# Mutations in a minibinder against a Listeria DUF5082 protein

The target was a DUF5082 domain-containing protein from Listeria.

Target sequence: MRIEPRSEQIHQILQQLKKEYRINDDKLYEVKQKQARLESVEMTIFEIEREKEELLLQAREVWHGSLGTSVADDAAETGHQNLRKLRQTLEQTRDDLQEEKQGIQNRLYEIEEQRQVLHKELKR

Starting binder sequence: MKKLKKEIKELEKQIKFFKYAHLLLLRDVERYEEALRELEKDTDDEDSEDDVYDYIKEPGQQFDEEVEFWDEMAKKAEKRLKELKKKEKKE

Co-folded model of the target and the binder:
Amino acid sequence: MRIEPRSEQIHQILQQLKKEYRINDDKLYEVKQKQARLESVEMTIFEIEREKEELLLQAREVWHGSLGTSVADDAAETGHQNLRKLRQTLEQTRDDLQEEKQGIQNRLYEIEEQRQVLHKELKR
Amino acid sequence: MKKLKKEIKELEKQIKFFKYAHLLLLRDVERYEEALRELEKDTDDEDSEDDVYDYIKEPGQQFDEEVEFWDEMAKKAEKRLKELKKKEKKE
């Protein structure tokens, strides 16, 4: 069994850190892309919700009597219940992506700190 | 006499609104589904993230019920309009 000098061990560790940095940098790009697409979905749903609410307000102007008002109110309540589940799912997905992003950023920071310590050690 | 003509005009306004609502929600379903397809591109791999998109699909199915509601209201109002116009011709 061959015992390698410390400088050789440090260079092997630095090579592994460089590889890990690239992997995490690629993951960070992918998470940011997912965040942008999720934001687009959230915007689209918000616009659709607003349009449906305006529709129901217009329905009350066009549709006389208590029956028309009751039908419009029932449709609005059903829509709110469905959207609550959707909003909860989107919020959880957003939180998961942010947590993943933060973890990747923390690892990149740790890698840079480790590289600095090891480079300093090589100079001694 | 004048009440019948007023009722016909109000019903015609309602029919225009019901048809507008139907078409608007059809467009909204297409917009929603297109947005989901963009999000789904990130999970095309053999990963298990398909469960997230399946969970999000459920509100789109509920949109179909809303689209059908306005279509049915337009159809019922058109049938009523035909009845009122026959009544107007006899007067």
């Amino acid at each position: 069994m061959r015992i390698e000098p410390r400088s050789e061990q440090i260079h092997q560790i630095l090579q592994q850190l460089k590889k890990e940095y690239r992997i995490n940098d690629d993951k960070l790009y992918e998470v940011k892309q997912k965040q942008a697409r999720l934001e687009s979905v959230e915007m689209t749903i918000f616009e659709i919700e607003r349009e449906k609410e305006e529709l129901l307000l217009q329905a009350r102007e066009v549709w006389h009597g208590s029956l028309g008002t009751s039908v419009a109110d029932d449709a609005a309540e059903t829509g709110h219940q469905n959207l609550r589940k959707l909003r909860q799912t989107l919020e959880q997905t957003r939180d998961d992506l942010q947590e993943e992003k933060q973890g990747i950023q923390n690892r990149l920071y740790e890698i840079e700190e480790q590289r600095q310590v090891l480079h300093k050690e090589l100079k001694r | 006499m004048k009440k019948l003509k007023k009722e016909i005009k109000e019903l015609e306004k309602q029919i225009k609104f019901f048809k507008y609502a139907h078409l608007l929600l059809l467009r909204d379903v297409e917009r929603y589904e297109e947005a989901l397809r963009e999000l789904e591109k990130d999970t095309d791999d053999e990963d298990s993230e398909d469960d997230v998109y399946d969970y999000i699909k459920e509100p789109g199915q509920q949109f179909d019920e809303e689209v059908e509601f306005w279509d049915e209201m337009a159809k019922k109002a058109e049938k009523r309009l035909k009845e009122l116009k026959k009544k107007e011709k006899k007067e």

All structures and effects on binding described here were computed predictions, not laboratory measurements.

## 1. Q14E, E49F and P59M

In the binder's first helix, Q14 lay against target V62 and hydrogen-bonded to its backbone. In the second helix, E49 had no steady partner and P59 touched target L86. With all three mutated, the modelled interface improved, and this design became the current lead.

E14 kept the V62 contact without the hydrogen bond. F49 settled against target K34, L38 and T93, while M59 reached target E49 and N82 as well as L86. Added nonpolar contact and the removal of a helix-straining proline may both have helped, though no mutation was tested alone.

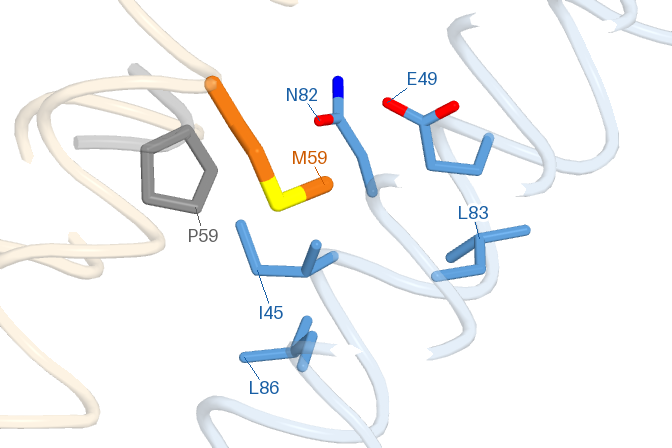
P59M with target I45, E49, N82, L83 and L86, showing the old side chain in gray, the new one in orange and target residues in blue. These views use one predicted model apiece and draw its polar contacts as dashes; only those that persist from model to model count as bonds in the text.

## 2. E38Y

Binder E38, late in the first helix, rested against target R37 and V41. Tyrosine there was predicted to weaken binding, so the lead stood.

Y38 kept both neighbors and added target S40, but binder K41 lost touch with target R37. A negative charge beside that arginine may have been worth more than a larger contact surface.

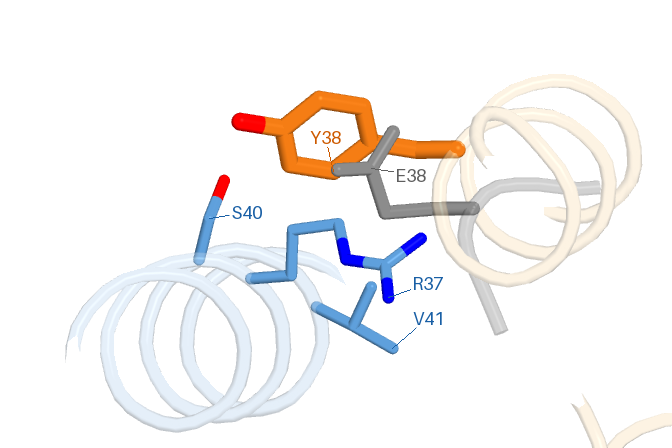
E38Y beside target R37, S40 and V41.

## 3. F17Y, L39M and T43Y

Binder F17 nestled among target L55, Q58, A59 and V62, L39 touched target V41, and loop residue T43 had no steady partner. The triple mutant was expected to be a weaker binder and was set aside.

Y17 added hydrogen bonds to the backbone of target L55 and A59, M39 gained target L38, and Y43 remained unengaged. These gains did not explain the decline, although burying a hydroxyl can cost more than its hydrogen bonds return.

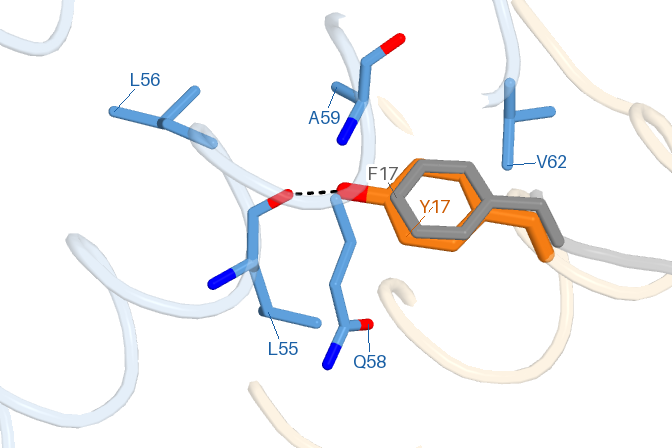
F17Y among target L55, L56, Q58, A59 and V62.

## 4. K41R

K41, in the binder's connecting loop, leaned on target R37. Arginine was predicted to be harmless but no help, and the lead kept lysine.

R41 only grazed target R37. The charge was conserved, and close side-chain contact there apparently mattered little.

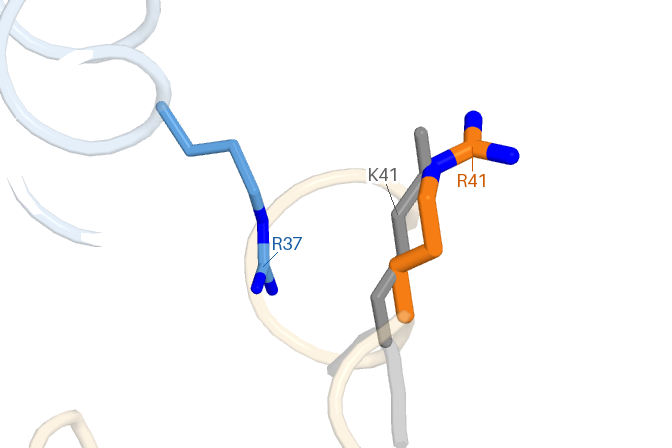
K41R next to target R37.

## 5. W70A

W70, on the binder's second helix, lay against W63 in a target loop. The alanine mutation was expected to reduce affinity and was dropped.

A70 made no steady contact. A methyl group presumably could not replace the broad surface that one tryptophan offered the other.

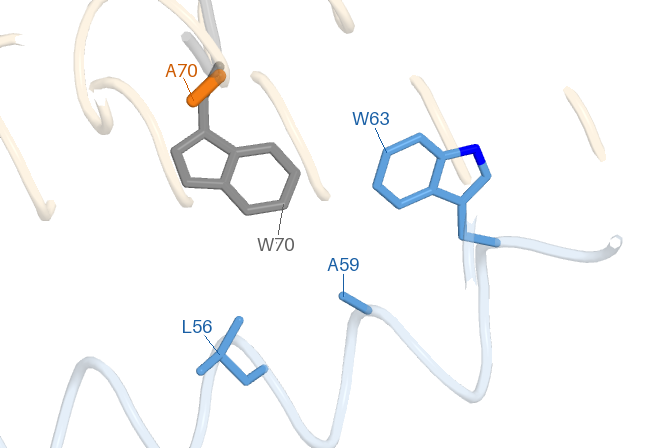
W70A with target L56, A59 and W63.

## 6. A35G

Binder A35 faced target V41 from the first helix. On mutation to glycine, the modelled interface deteriorated sharply, and alanine was retained.

G35 scarcely reached V41, and neighboring binder E38 lost target R37 and V41. Removing the methyl group probably left a gap, and glycine may also have loosened the helix.

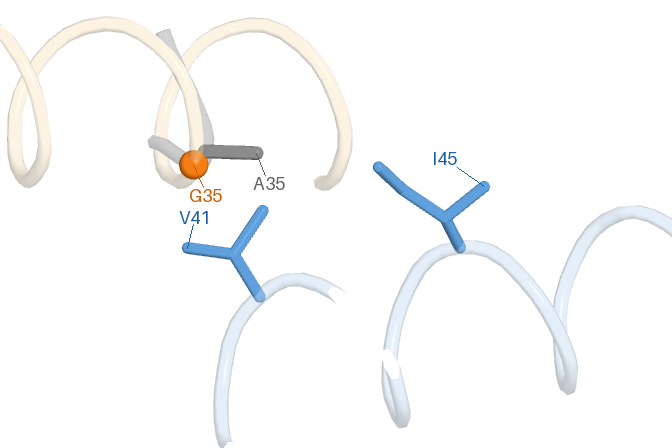
A35G opposite target V41 and I45.

## 7. D51N and V52L

On the binder's second helix, D51 brushed target T89, while V52 fitted among target L38, T89, L90 and T93. Together the mutations were predicted to be harmful, and neither was kept.

N51 remained peripheral, and L52 held only T89 and L90. Leucine may have suited this hollow less well than compact valine, but the lost charge at position 51 could also have contributed.

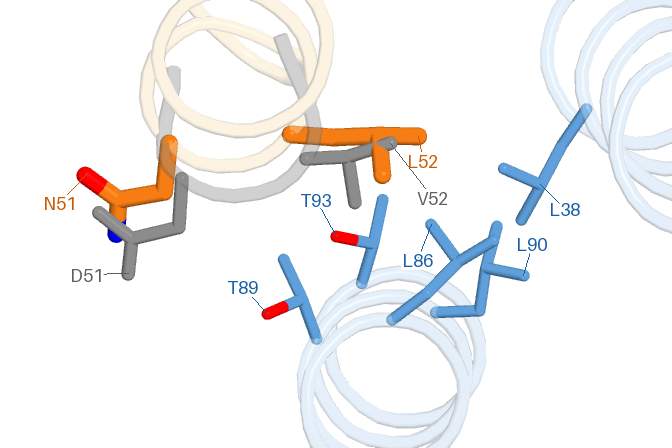
V52L and D51N with target L38, L86, T89, L90 and T93.

## 8. L24F

L24, midway along the binder's first helix, made only glancing contact with target L55. Phenylalanine was predicted to strengthen binding, and this design took over as the current lead.

F24 lay against target E51. Elsewhere, binder L25 gained target K52, binder E10 hydrogen-bonded to target H64, and binder K41 formed a backbone hydrogen bond with target R37. The larger ring probably covered surface that leucine had left open.

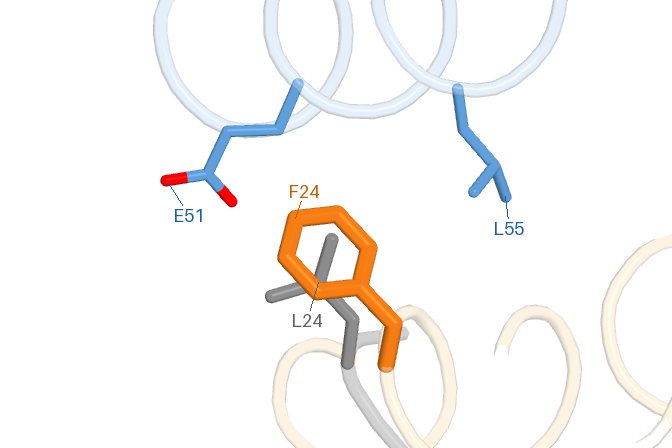
L24F beside target E51 and L55.

## 9. F24M, R31I and E38Q

Binder F24 touched target E51, and E38 touched target R37 and V41. Between them, binder R31 lay along target T44 and I48 and formed salt bridges with E47 and E51. Mutating all three was expected to reduce affinity greatly, so the lead was unchanged.

M24 shifted to target L55, I31 kept only I48, and Q38 hardly met R37. Losing the salt bridges was a plausible cause, though inseparable from the other changes.

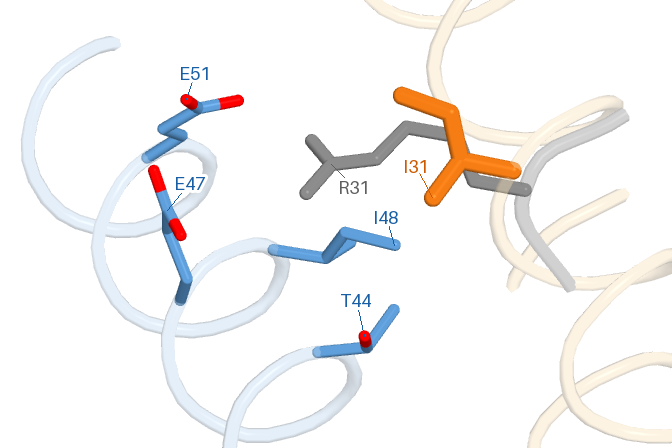
R31I with target T44, E47, I48 and E51.

## 10. E10I and F49Y

Binder E10 hydrogen-bonded to target H64, and F49 sat against target K34, L38 and T93. With both mutations the modelled interface was about as good as before, and the lead stayed.

I10 replaced the hydrogen bond with simple contact against H64. Y49 gave up T93 but hydrogen-bonded to the backbone of K34. Either both exchanges were nearly neutral or their effects canceled.

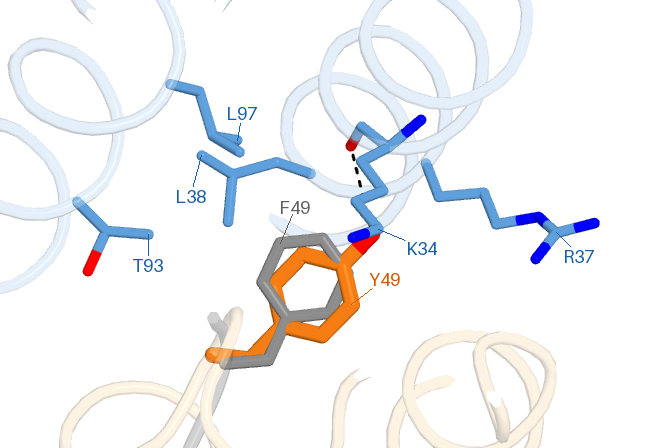
F49Y among target K34, R37, L38, T93 and L97.

## 11. I56M and W70F

Binder I56 sat against target I45 and L86, and W70 against target W63. The double mutant was expected to be a much weaker binder and was discarded.

M56 extended to target V41, while binder Y32 lost target I45 and its hydrogen bond to target E49. F70, like alanine earlier, had no steady partner. Reaching W63 seemed to require the larger ring, though methionine may have added to the damage by disturbing Y32.

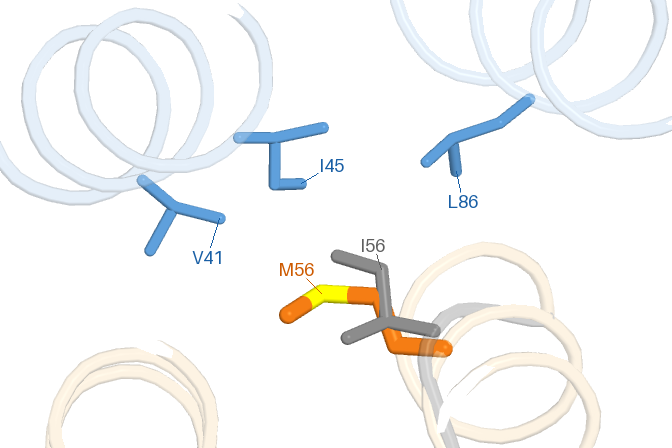
I56M with target V41, I45 and L86.

## 12. A21R and R27K

In the binder's first helix, A21 touched target L55 and R27 formed a salt bridge with target E51. The pair of mutations was predicted to be very harmful and was not adopted.

R21 still met L55, but binder F17 lost target L55 and Q58, and K27 made no steady contact. Crowding by a long, charged side chain and the missing salt bridge were both possible causes.

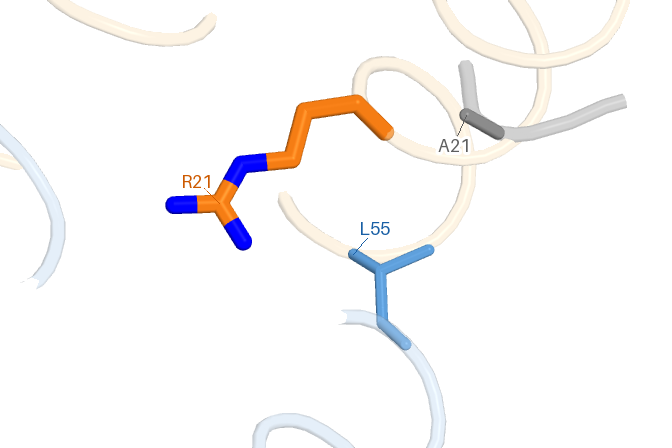
A21R against target L55.

## 13. K41E, F49Y and F63W

Binder K41 contacted target R37, partly through a backbone hydrogen bond. Binder F49 touched target K34, L38 and T93, and F63 lay on target I48 and K52. Here the modelled interface deteriorated markedly, leaving the lead in place.

E41 scarcely met R37 despite their opposite charges, and Y49 kept only K34. W63 on the binder retained phenylalanine's partners and hydrogen-bonded to target E49, but binder L25 lost target K52 and binder R27 lost its salt bridge. Since F49Y had been tolerated in design 10, suspicion fell more on the bulkier ring at 63 or the charge reversal at 41.

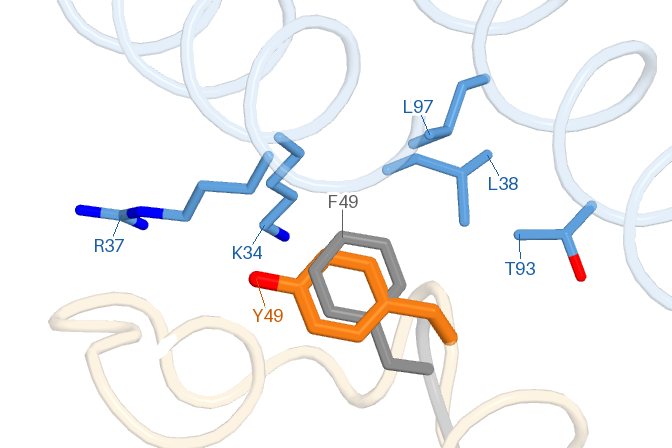
F49Y with target K34, R37, L38, T93 and L97.

## 14. A35F

This mutation placed phenylalanine where binder A35 met target V41. It was predicted to weaken binding severely and was rejected.

F35 touched target V41 and T44, but binder R31 lost target I48 and binder Y32 lost its hydrogen bond to target E49. The ring probably wedged the helices apart. Taken with the glycine result, this suggested a space just large enough for a methyl group.

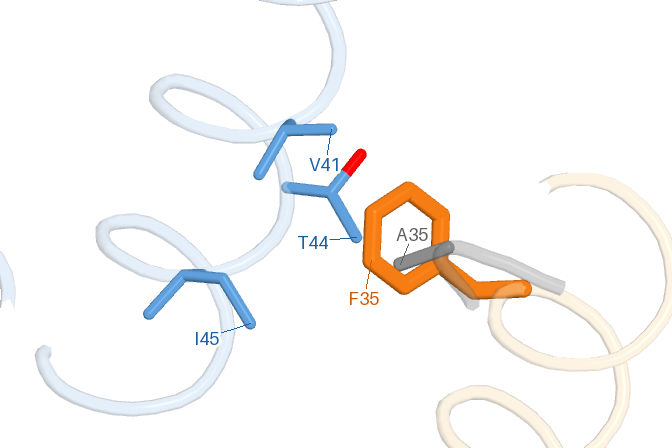
A35F facing target V41, T44 and I45.

## 15. A21V, R31A and A35I

Binder A21 and A35 touched target L55 and V41, respectively, while R31 contacted target T44 and I48 and paired with E47 and E51. The combination was expected to give a far weaker binder, and the lead remained.

V21 kept L55, but binder F17 and L25 both lost it. A31 had no salt bridges and only brushed I48, while I35 spread over V41, T44 and I45. Crowding at the alanine sites and lost charge pairing both fitted earlier designs, but their shares could not be separated.

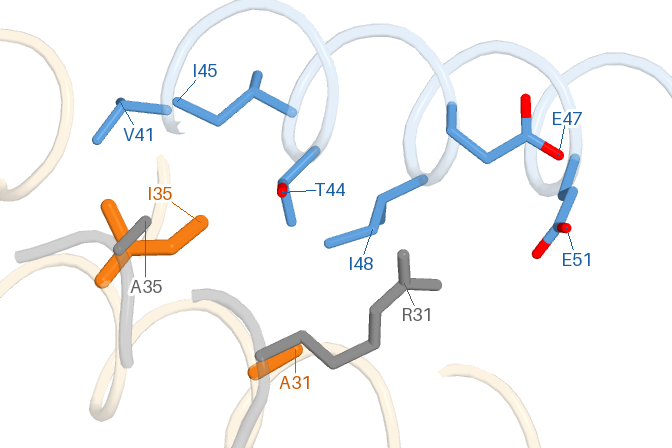
A35I and R31A with target V41, T44, I45, E47, I48 and E51.

## 16. Y55E and D71L

On the binder's second helix, Y55 touched target N82, K85 and L86 and hydrogen-bonded to N82, whereas D71 had no steady partner. These mutations were expected to enhance affinity, and the design became the current lead.

E55 lay against K85, L86 and T89, and hydrogen-bonded to T89. Its charge may have suited the nearby lysine, although no salt bridge appeared. L71 stayed off the target but could have stabilized the binder's helix, so neither mutation earned sole credit.

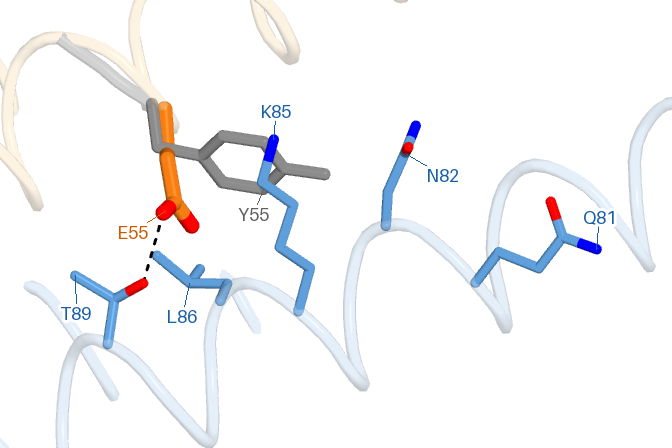
Y55E with target Q81, N82, K85, L86 and T89.

## The best design

Design 16 was the best overall, carrying Q14E, L24F, E49F, Y55E, P59M and D71L. Its interface was modelled with confidence, and it was expected to be a much stronger binder than the starting sequence.

Final binder sequence: MKKLKKEIKELEKEIKFFKYAHLFLLRDVERYEEALRELEKDTDDEDSFDDVYDEIKEMGQQFDEEVEFWLEMAKKAEKRLKELKKKEKKE

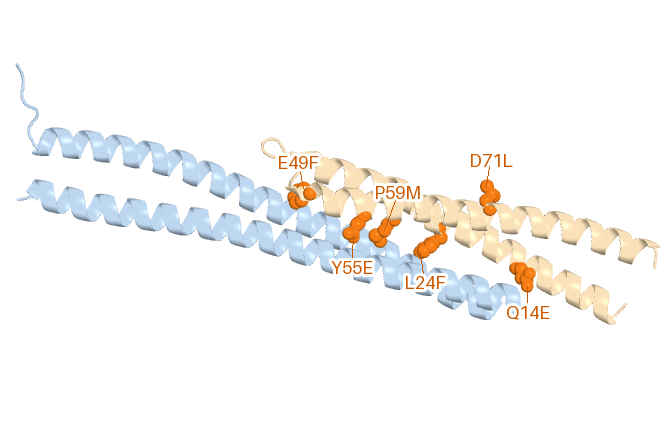
The whole final complex, with the target in pale blue, the binder in pale orange and side chains that differ from the start as orange spheres.

## What this target wants from a binder

The predictions favored two helices laying well-fitted nonpolar side chains along the target. At one end, binder F17 covered target L55 through V62, while binder F18, F69, M73 and W70 gathered around target W63, with tryptophan preferred at 70. In the middle, an aromatic ring at binder position 24 helped, and binder Y32 and F63 both met target I48. Toward the other end, the best design had an aromatic ring at 49, compact V52 and I56, and methionine at 59, together covering target L38, I45, L86 and L90.

The favored polar groups complemented their surroundings: binder R31 by target E47 and E51, binder E38 by target R37, and binder E55 by target K85 and T89. Alanine was preferred at binder position 35 and probably at 21, though the latter was never changed alone.

The predictions argued against glycine or bulk at 35, smaller side chains at 70, and the loss of complementary charges. Extra contacts or hydrogen bonds were no guarantee of improvement, particularly when a larger side chain cost its neighbors their own contacts.